# Building a minibinder against SAR1B: what each substitution did at the interface

The target here is SAR1B, the small GTPase that helps assemble the COPII coat on vesicles leaving the endoplasmic reticulum; this one comes from the Dictyosteliaceae. The binder is an 84-residue helical minibinder. Structures and outcomes alike were computed, not measured, so nothing below shows that any design really binds.

Target sequence: MFLVDWFYNMFLWLGFFKKEAKIVIIGLGNAGKTTLLHLLVTGSLKSHIPTLRPNAESFTYGNVNFKAYDLGGQQNLRFLWKQYVPDSKTIIVFMVDSSDYNSIIESKSEIHDILGDEHLSQSPLLILGSKCDAKGHHNRENLIDLLDIRRFELGLNNSNNVPFDLIMTSSITRYGITDMLNWLDKCTDIIKNN

Starting binder sequence: SEIDAMLRELEAAIAEAKRKLRRLIRRHRRRGEEEEVALYEAMEKMLEYALRKARRMTDPEDKREFIRGLMGHVLEGMRAADAQ

Structure prediction before any mutation:
């Protein structure tokens, strides 16, 4: 065996331990998008100034390298969503403050626009009920009812073949973060097999 | 632990493999063979990356499997280097 052949064989072998995945994080202002992204990248909590430009960060979980785009917290930046979700291989993460009823009702409209869009509806959608540590937060079942999504089959292996689910999270207590990461990891396997 | 012992053996094997690569780098650099030097430097960096990955893995079963596989590749690479 020539040494160059060994190099290519080992390089390929190392590559089998990494997958690439693209995530777009969206939602209304104050939903906690930037705080979540910072937690994922650094493993620590930090206060952040709301972003005026999309941030792109990378993080690894399991055997997957995720590239995450935080599309800002401003309510009028929705037009960027379509630019950053070019195909069905992009996972959409929609954050909803589970403790803010008015934000939940406003998010309902945006979520149904995604579900009805010819292109965006083909991408996996994970709704995060964020800030579930906050007093007065709605639980998962109430949030499903308030968002009017109960008629959809939730889960990674639903009958419409596009993953769609809702997970309750808290970046402060880290509740649900591992469940979210496991969901994203399994979702990448489903995307690649299709 | 068993994984710690496996990791120490891996570290020793990688150190030996890097010594062999550094000898090849010096030889080819003296001859002005810059493409070969760059290739062997890439091999050294690949070994360093792989060892850092092994050290950082947290799941014991994944870590054991990775270390075992990596040791096999390192030993194979050293045999290829000796045959050159």
């Amino acid at each position: 065996m020539f040494l160059v052949d060994w190099f290519y064989n080992m390089f390929l072998w190392l590559g089998f331990f990494k997958k690439e995945a693209k995530i777009v994080i969206i939602g209304l202002g104050n939903a906690g998008k930037t705080t979540l992204l910072h937690l994922l990248v650094t493993g620590s909590l930090k206060s952040h100034i709301p972003t005026l430009r999309p941030n792109a960060e990378s993080f690894t979980y399991g055997n997957v390298n995720f590239k995450a785009y935080d599309l800002g917290g401003q309510q009028n930046l929705r037009f960027l969503w379509k630019q950053y979700v070019p195909d069905s291989k992009t996972i959409i993460v929609f954050m909803v403050d589970s403790s803010d009823y008015n934000s939940i009702i406003e998010s309902k409209s945006e979520i149904h626009d995604i579900l009805g869009d010819e292109h965006l509806s083909q991408s996996p959608l994970l709704i995060l009920g964020s800030k579930c540590d906050a007093k007065g937060h709605h639980n998962r079942e109430n949030l499903i009812d308030l968002l009017d999504i109960r008629r959809f089959e939730l889960g990674l292996n639903n009958s419409n073949n596009v993953p769609f689910d809702l997970i309750m999270t808290s970046s402060i207590t880290r509740y649900g973060i591992t469940d979210m990461l496991n969901w994203l990891d399994k979702c990448t396997d489903i995307i690649k097999n299709n | 632990s068993e994984i710690d012992a496996m990791l120490r053996e891996l570290e020793a094997a990688i150190a030996e493999a890097k010594r062999k690569l550094r000898r090849l780098i010096r030889r080819h650099r003296r001859r002005g063979e810059e493409e070969e030097v760059a290739l062997y430097e890439a091999m050294e960096k690949m070994l360093e990356y792989a060892l850092r990955k092994a050290r950082r893995m947290t799941d014991p079963e994944d870590k054991r499997e990775f270390i075992r596989g990596l040791m096999g590749h390192v030993l194979e690479g050293m045999r290829a280097a000796d045959a050159q």

In the starting model, binder helices 2 and 3 lay against the target's N-terminal helix, a greasy surface containing Leu3, Trp6, Phe7, Met10, Trp13 and Leu14. From helix 2, Leu39, Met43, Met46 and Leu47 covered much of it, with Met46 touching five target residues. From helix 3, Phe66 sat against Trp13, Leu14 and Phe17, and Leu70 against Met10 and Trp13. The backbone of His73 hydrogen-bonded to the target's Trp6.

## Leu24Phe and Leu70Gln

Leu24, on binder helix 1, only grazed the target's Leu3. Leu70, on helix 3, was more involved, resting against Met10 and Trp13. The substitutions put a larger aromatic ring at 24 and a polar amide at 70.

So here's the deal with the Leu24Phe/Leu70Gln variant: it was predicted to bind the target worse, and the starting design remained the running best. The model could not place this variant reliably, so there are no new contacts to read. A likely factor is that glutamine is a poor partner for the greasy Met10 and Trp13, though the pair was not separated.

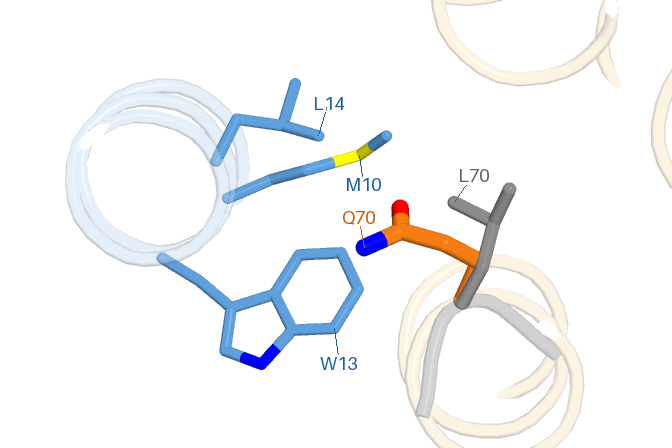
Leu70Gln laid onto the earlier design's pose, with the old side chain gray, the new one orange and the target's Met10, Trp13 and Leu14 blue. Dashes in these pictures mark polar contacts in a single prediction; the discussion ignores those that don't recur across predictions.

## Ala50Tyr and Phe66Val

Ala50, on helix 2, was a small residue against the target's Leu14. Phe66, on helix 3, covered Trp13, Leu14 and Phe17. One substitution added a bulky ring, and the other traded a ring for a small aliphatic side chain.

Engagement of the target by the Ala50Tyr/Phe66Val variant was predicted to wane, so neither substitution was kept. Again the pose was too uncertain to interpret. Tyrosine may have been too big for the space alanine occupied, while valine offered less surface than phenylalanine; either could have contributed.

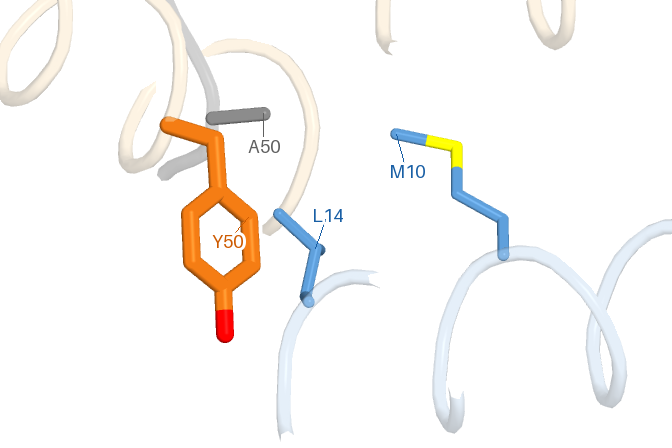
Ala50Tyr laid onto the earlier design's pose, near the target's Met10 and Leu14.

## Ala42Ser and Met46Val

Both positions are on helix 2. Ala42 touched the target's Phe7, and Met46 reached Trp6, Phe7, Met10, Phe11 and Leu14. The substitutions introduced a small hydroxyl at 42 and a shorter, branched side chain at 46.

Ala42Ser/Met46Val yielded a binder that, compared to the running best, was predicted to grip the target more firmly. Both substitutions were carried forward. Val46 kept only Phe7, Met10 and Phe11, and Ser42 made just slight contact with Phe7. Elsewhere, though, binder Tyr49 gained a hydrogen bond to the target's Asp185, and binder Asp62 a salt bridge with Lys18. Those polar contacts may have outweighed the lost greasy ones, but which substitution helped is unknown.

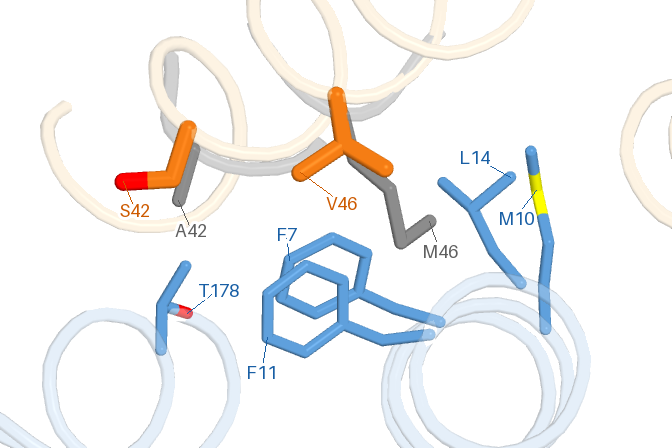
Met46Val and Ala42Ser, with the old binder laid onto the new pose, near the target's Phe7, Met10, Phe11, Leu14 and Thr178.

## Met43Gln and Ala80Gly

Met43, on helix 2, lay against the target's Leu3 and Phe7. Ala80, near the end of helix 3, touched Leu3. The variant exchanged a greasy side chain for a polar one and removed a methyl group.

Binding with Met43Gln/Ala80Gly was predicted to worsen, and the running best stood. Gln43 kept Phe7 but lost Leu3, Gly80 had no steady contact, and neighboring Ala81 also let go of Leu3. A plausible reading is that both substitutions reduced greasy cover over Leu3.

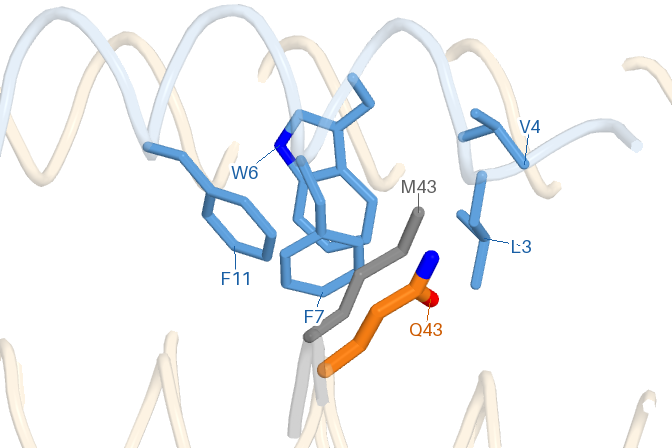
Met43Gln near the target's Leu3, Val4, Trp6, Phe7 and Phe11.

## Ser42Leu and Leu70Gly

In the running best, Ser42 made slight contact with the target's Phe7, and Leu70 rested against Trp13. This variant put a larger greasy side chain at 42 and removed the side chain at 70.

So here's the deal with the Ser42Leu/Leu70Gly variant: it was predicted to bind the target much worse, and it was dropped. No dependable pose came out. Glycine leaves nothing at 70 to cover Trp13, and it also tends to loosen a helix, so it is a reasonable suspect. Leucine's extra bulk at 42 could have hurt as well.

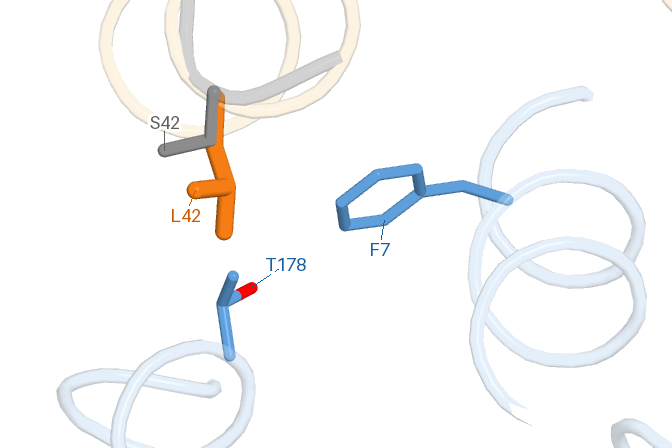
Ser42Leu laid onto the earlier design's pose, near the target's Phe7 and Thr178.

## Met43Phe and Ala50Trp

Met43 still touched the target's Leu3 and Phe7, and Ala50 still sat against Leu14. Both substitutions brought in aromatic rings, with a very large increase in size at 50.

Engagement of the target by the Met43Phe/Ala50Trp variant was predicted to wane, leaving the running best unchanged. The pose was unreliable. Tryptophan's bulk at 50 is the simpler suspect, in keeping with the earlier tyrosine variant there, but the rigid ring at 43 cannot be cleared.

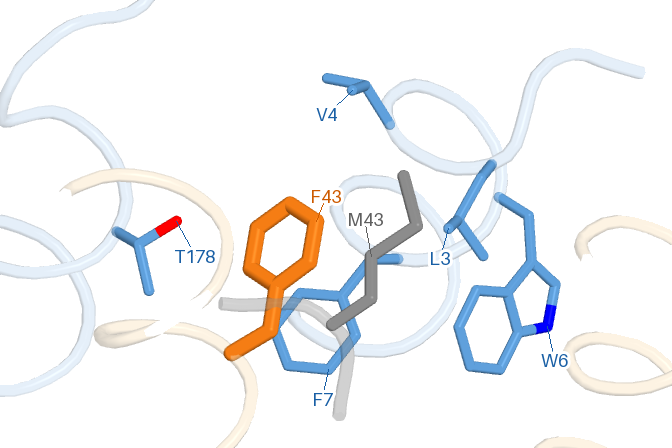
Met43Phe near the target's Leu3, Val4, Trp6, Phe7 and Thr178.

## Tyr49Asn and Glu65Trp

Tyr49, on helix 2, lay against the target's Leu14 and hydrogen-bonded to Asp185. Glu65, on helix 3, touched Phe17 and formed a salt bridge with Lys18. The variant shortened the first side chain and replaced the second's negative charge with a large neutral ring.

Tyr49Asn/Glu65Trp yielded a binder that, compared to the running best, was predicted to grip the target far less firmly. It was not kept, and its contacts could not be modelled with confidence. Tryptophan cannot form the salt bridge to Lys18, and asparagine lacks tyrosine's ring, so both changes plausibly cost something.

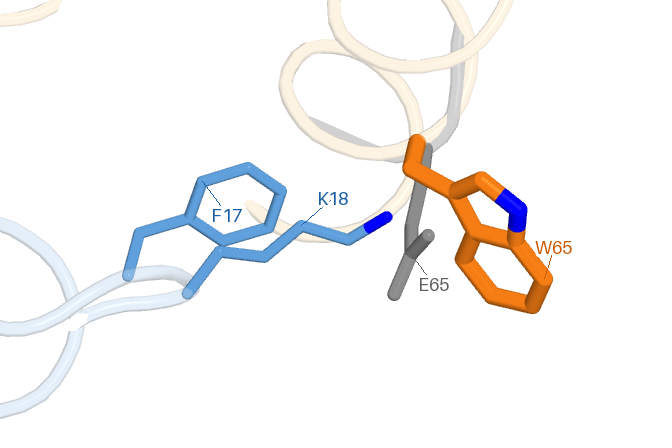
Glu65Trp laid onto the earlier design's pose, near the target's Phe17 and Lys18.

## Val46Met and Gly77Phe

Val46 touched the target's Phe7, Met10 and Phe11. Gly77, on helix 3, had only marginal contact with Leu3 and Trp6. This variant restored the starting methionine at 46 and placed a large aromatic ring at 77.

Binding with Val46Met/Gly77Phe was predicted to improve greatly, and both substitutions joined the running best. Met46 kept its three partners and added Leu14 and Leu181, while Phe77 settled firmly against Leu3 and Trp6. Ser42 also gained contact with Arg174, and Met43 and Leu47 with Trp6, although Met43 and Leu39 lost Phe7. The likely reason is more greasy surface covered, but the two contributions were not separated.

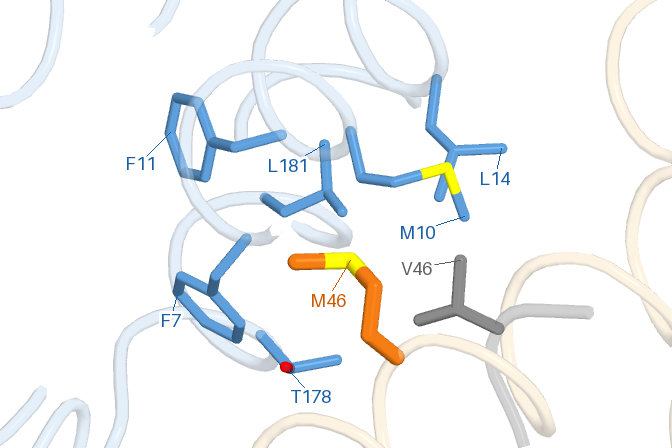
Val46Met near the target's Phe7, Met10, Phe11, Leu14, Thr178 and Leu181.

## Tyr40Leu and Phe66Thr

Tyr40, on helix 2, only brushed the target's Leu3. Phe66 still covered Trp13, Leu14 and Phe17. The substitutions removed an aromatic ring at each position, leaving a small, partly polar side chain at 66.

So here's the deal with the Tyr40Leu/Phe66Thr variant: it was predicted to bind the target much worse, and the running best stayed put. No trustworthy pose emerged. Threonine is too small to replace phenylalanine's cover over three greasy residues, which probably mattered more than the edge contact at 40.

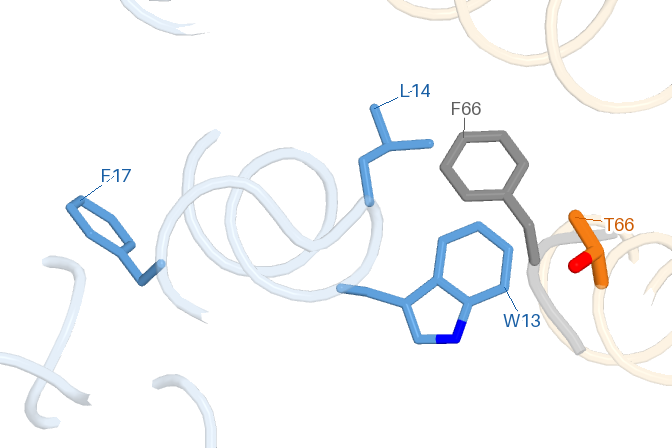
Phe66Thr near the target's Trp13, Leu14 and Phe17.

## Tyr40Asp and Phe66Leu

The same two positions changed again, from the same starting contacts. This time position 40 received a negative charge and position 66 a greasy side chain without a ring.

Engagement of the target by the Tyr40Asp/Phe66Leu variant was predicted to wane sharply, so it was rejected. Asp40 had no steady contact. Leu66 kept Trp13 and Phe17 but lost Leu14, and Met46 lost Leu14 and Leu181. Leucine's smaller surface may explain part of the loss, with the charge near greasy Leu3 a second candidate.

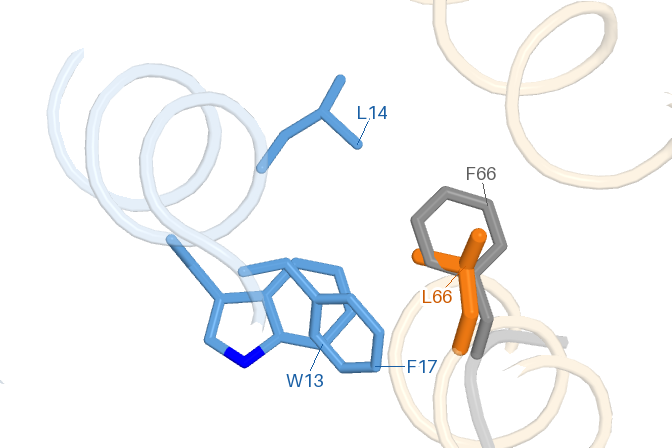
Phe66Leu near the target's Trp13, Leu14 and Phe17.

## Met43Glu and Glu65Leu

Met43 now touched the target's Leu3 and Trp6, and Glu65 paired with Lys18 while resting against Phe17. The variant placed a charge at the first position and removed one at the second.

Met43Glu/Glu65Leu yielded a binder that, compared to the running best, was predicted to grip the target far less firmly, and it was set aside. Glu43 touched Trp6 and Phe7 but not Leu3; Leu65 lost the salt bridge and most of its contact with Phe17. Charge was probably misplaced at both sites: added beside greasy residues and removed beside a lysine.

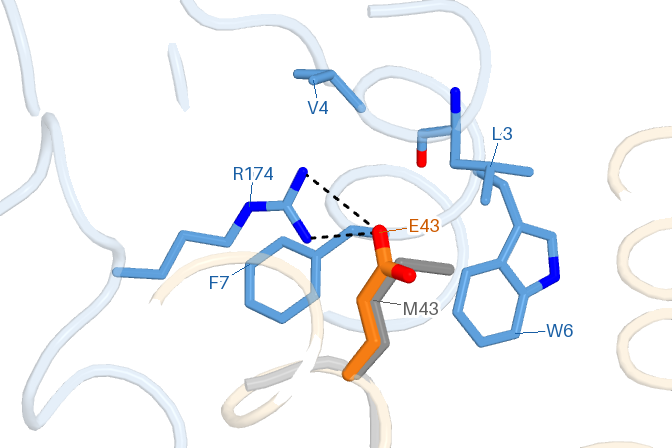
Met43Glu near the target's Leu3, Val4, Trp6, Phe7 and Arg174.

## Tyr40Trp and Asp62Glu

Tyr40 brushed the target's Leu3, while Asp62, on helix 3, touched Lys18 and formed a salt bridge with it. Both substitutions kept the general character of the side chain: aromatic at 40, acidic at 62.

Binding with Tyr40Trp/Asp62Glu was predicted to hold at about the same level, so the running best was retained. Trp40 made fuller contact with Leu3. Glu62 stayed against Lys18, though the salt bridge was no longer seen. Conserved character probably explains the small net effect, but a gain and a loss could also have canceled.

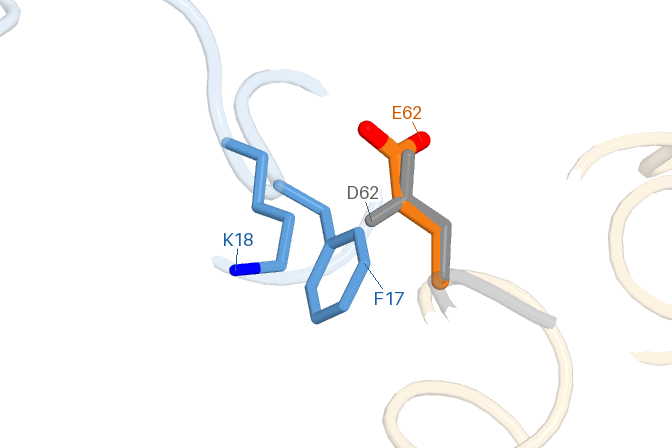
Asp62Glu near the target's Phe17 and Lys18.

## Asp62Pro and Phe66Tyr

Asp62 again began with its Lys18 salt bridge, and Phe66 with Trp13, Leu14 and Phe17. Proline removed the acid and restricted the backbone; tyrosine added a hydroxyl to the ring.

So here's the deal with the Asp62Pro/Phe66Tyr variant: it was predicted to bind the target much worse, and neither substitution was kept. Tyr66 held all three of its partners, whereas Pro62 lost Lys18 and only skimmed Phe17. That points toward the missing charge at 62, without clearing the tyrosine.

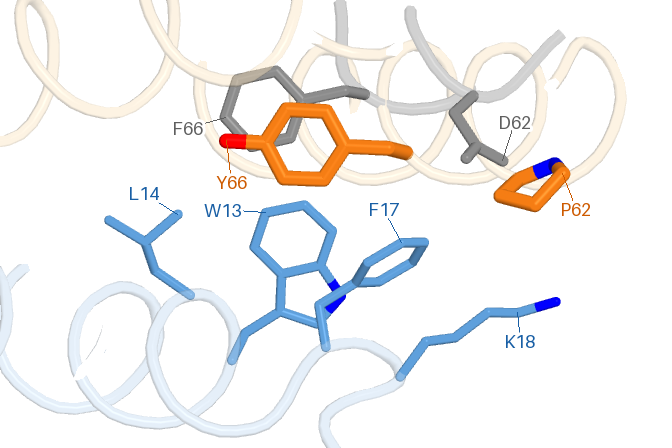
Phe66Tyr and Asp62Pro near the target's Trp13, Leu14, Phe17 and Lys18.

## Glu65Asp and Phe66Asp

Glu65 contributed its salt bridge to the target's Lys18 and contact with Phe17; Phe66 covered Trp13, Leu14 and Phe17. The first substitution shortened an acid, and the second replaced a greasy ring with a charge.

Engagement of the target by the Glu65Asp/Phe66Asp variant was predicted to wane severely, and the running best remained. The pose was not dependable. A charge at 66, facing greasy residues, is the likelier problem, though the shorter acid at 65 was never tested alone.

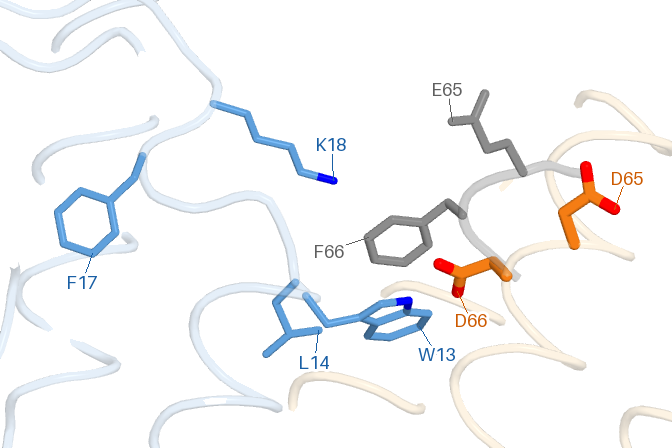
Phe66Asp and Glu65Asp near the target's Trp13, Leu14, Phe17 and Lys18.

## Tyr49Leu and His73Met

By now Tyr49 touched the target's Thr178, Leu181, Asn182 and Asp185, with a hydrogen bond to Asp185. His73, on helix 3, lay against Met10 and Trp13, while its backbone hydrogen-bonded to Trp6. Both substitutions brought in flexible, greasy side chains.

Tyr49Leu/His73Met yielded a binder that, compared to the running best, was predicted to grip the target far less firmly. It was discarded, with no reliable pose to examine. Leucine cannot make tyrosine's hydrogen bond to Asp185, which may be part of the reason; the effect of His73Met is unresolved.

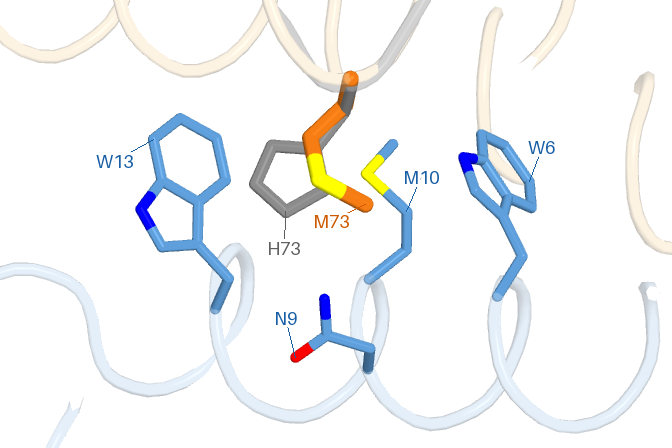
His73Met laid onto the earlier design's pose, near the target's Trp6, Asn9, Met10 and Trp13.

## Glu76Leu and Phe77Tyr

Glu76, on helix 3, touched the target's Trp6, and neighboring Phe77 covered Leu3 and Trp6. The variant swapped an acid for a greasy side chain and added a hydroxyl to the ring.

Binding with Glu76Leu/Phe77Tyr was predicted to worsen greatly, so both were rejected. Yet Leu76 and Tyr77 kept the same target partners as before. The losses lay elsewhere, including Ser42 with Arg174 and Met46 with Leu14. The contacts do not really explain so large a drop.

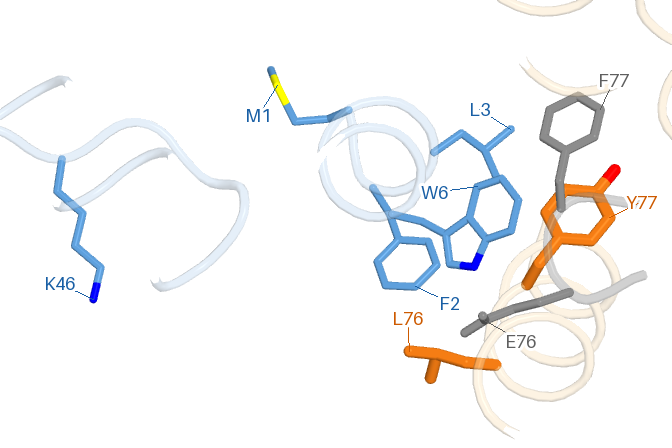
Phe77Tyr and Glu76Leu near the target's Met1, Phe2, Leu3, Trp6 and Lys46.

## Tyr49His and Lys53Gly

Tyr49 had its four target partners and the Asp185 hydrogen bond. Lys53, also on helix 2, formed a salt bridge with Asp185 and its side chain hydrogen-bonded to the backbone of Leu14, despite sitting near the positively charged Lys19. The substitutions shrank the ring and removed the lysine side chain.

So here's the deal with the Tyr49His/Lys53Gly variant: it was predicted to bind the target much worse, and the running best was unchanged. His49 made only faint contact with Leu14, and Gly53 had no steady contact. Both polar links to Asp185 were gone, which fits the drop.

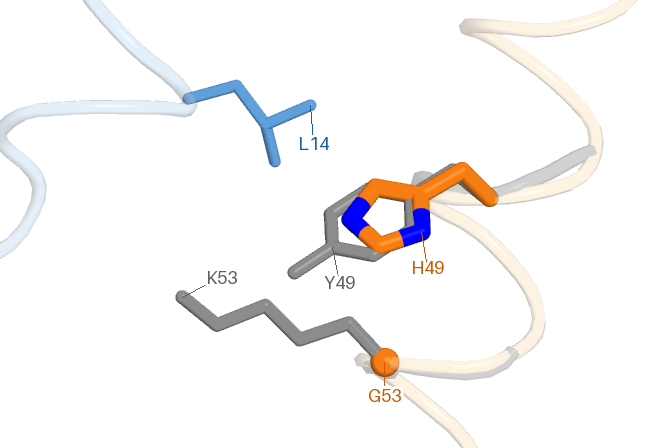
Tyr49His and Lys53Gly, with the old binder laid onto the new pose, near the target's Leu14.

## Ser42Thr and Tyr49Ile

Ser42 touched the target's Phe7 and Arg174, and Tyr49 again brought its four contacts and hydrogen bond. Threonine added a methyl group at 42; isoleucine removed both ring and hydroxyl at 49.

Engagement of the target by the Ser42Thr/Tyr49Ile variant was predicted to wane markedly, and neither substitution was adopted. Thr42 kept Phe7 but lost Arg174. Ile49 had only weak contact with Leu14 and Thr178, and Met46 lost Leu14 and Leu181. Losing tyrosine's polar reach to Asp185 is a likely cause, with threonine's share unknown.

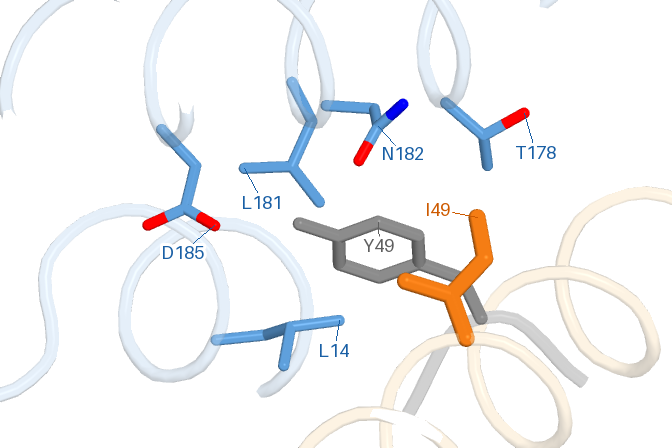
Tyr49Ile near the target's Leu14, Thr178, Leu181, Asn182 and Asp185.

## The overall best design

The best design was the Val46Met/Gly77Phe variant, predicted to be far better than the start. Because position 46 returned to methionine, its only net changes are Ala42Ser and Gly77Phe.

Final binder sequence: SEIDAMLRELEAAIAEAKRKLRRLIRRHRRRGEEEEVALYESMEKMLEYALRKARRMTDPEDKREFIRGLMGHVLEFMRAADAQ

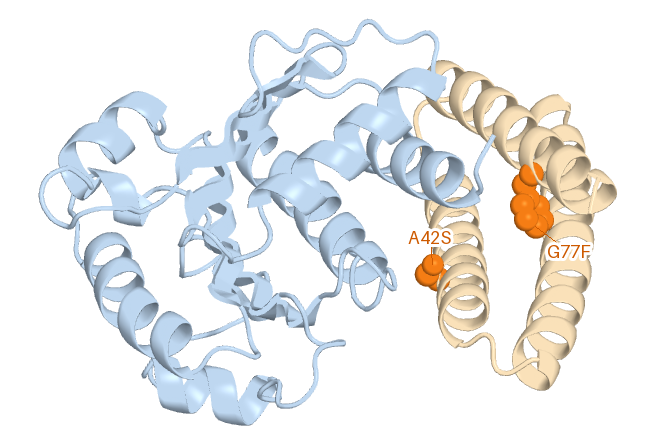
The whole final complex, with the target pale blue, the binder pale orange and the side chains that differ from the start shown as orange spheres.

## What this target wants from a binder

The predictions favor a greasy core flanked by well-placed charges. Substitutions came in pairs, so most single-position lessons remain tentative.

Against the target's N-terminal helix, the best model uses methionine at binder positions 43 and 46, leucine at 47 and 70, and phenylalanine at 66 and 77. Glutamine, phenylalanine and glutamate at 43 all appeared in worse variants, as did glutamine and glycine at 70. At 66, valine, threonine, leucine, tyrosine and aspartate all came with losses, even though tyrosine kept the contacts. Valine at 46 appeared in one improvement, so methionine is favored there but not proven essential.

Around the edge, the predictions favor tyrosine at 49 and lysine at 53, both reaching the target's Asp185, and acids at 62 and 65 facing Lys18. Aspartate and glutamate looked similar at 62, within a paired test. Small residues suit positions 42 and 50: serine and alanine are in the best design, and every larger replacement tried came with a loss. Position 40 seems more forgiving, at least toward tryptophan.

What to avoid, on these predictions, is polarity or charge facing the greasy helix, bulk at 50, and loss of the acids near Lys18 or the polar contacts to Asp185.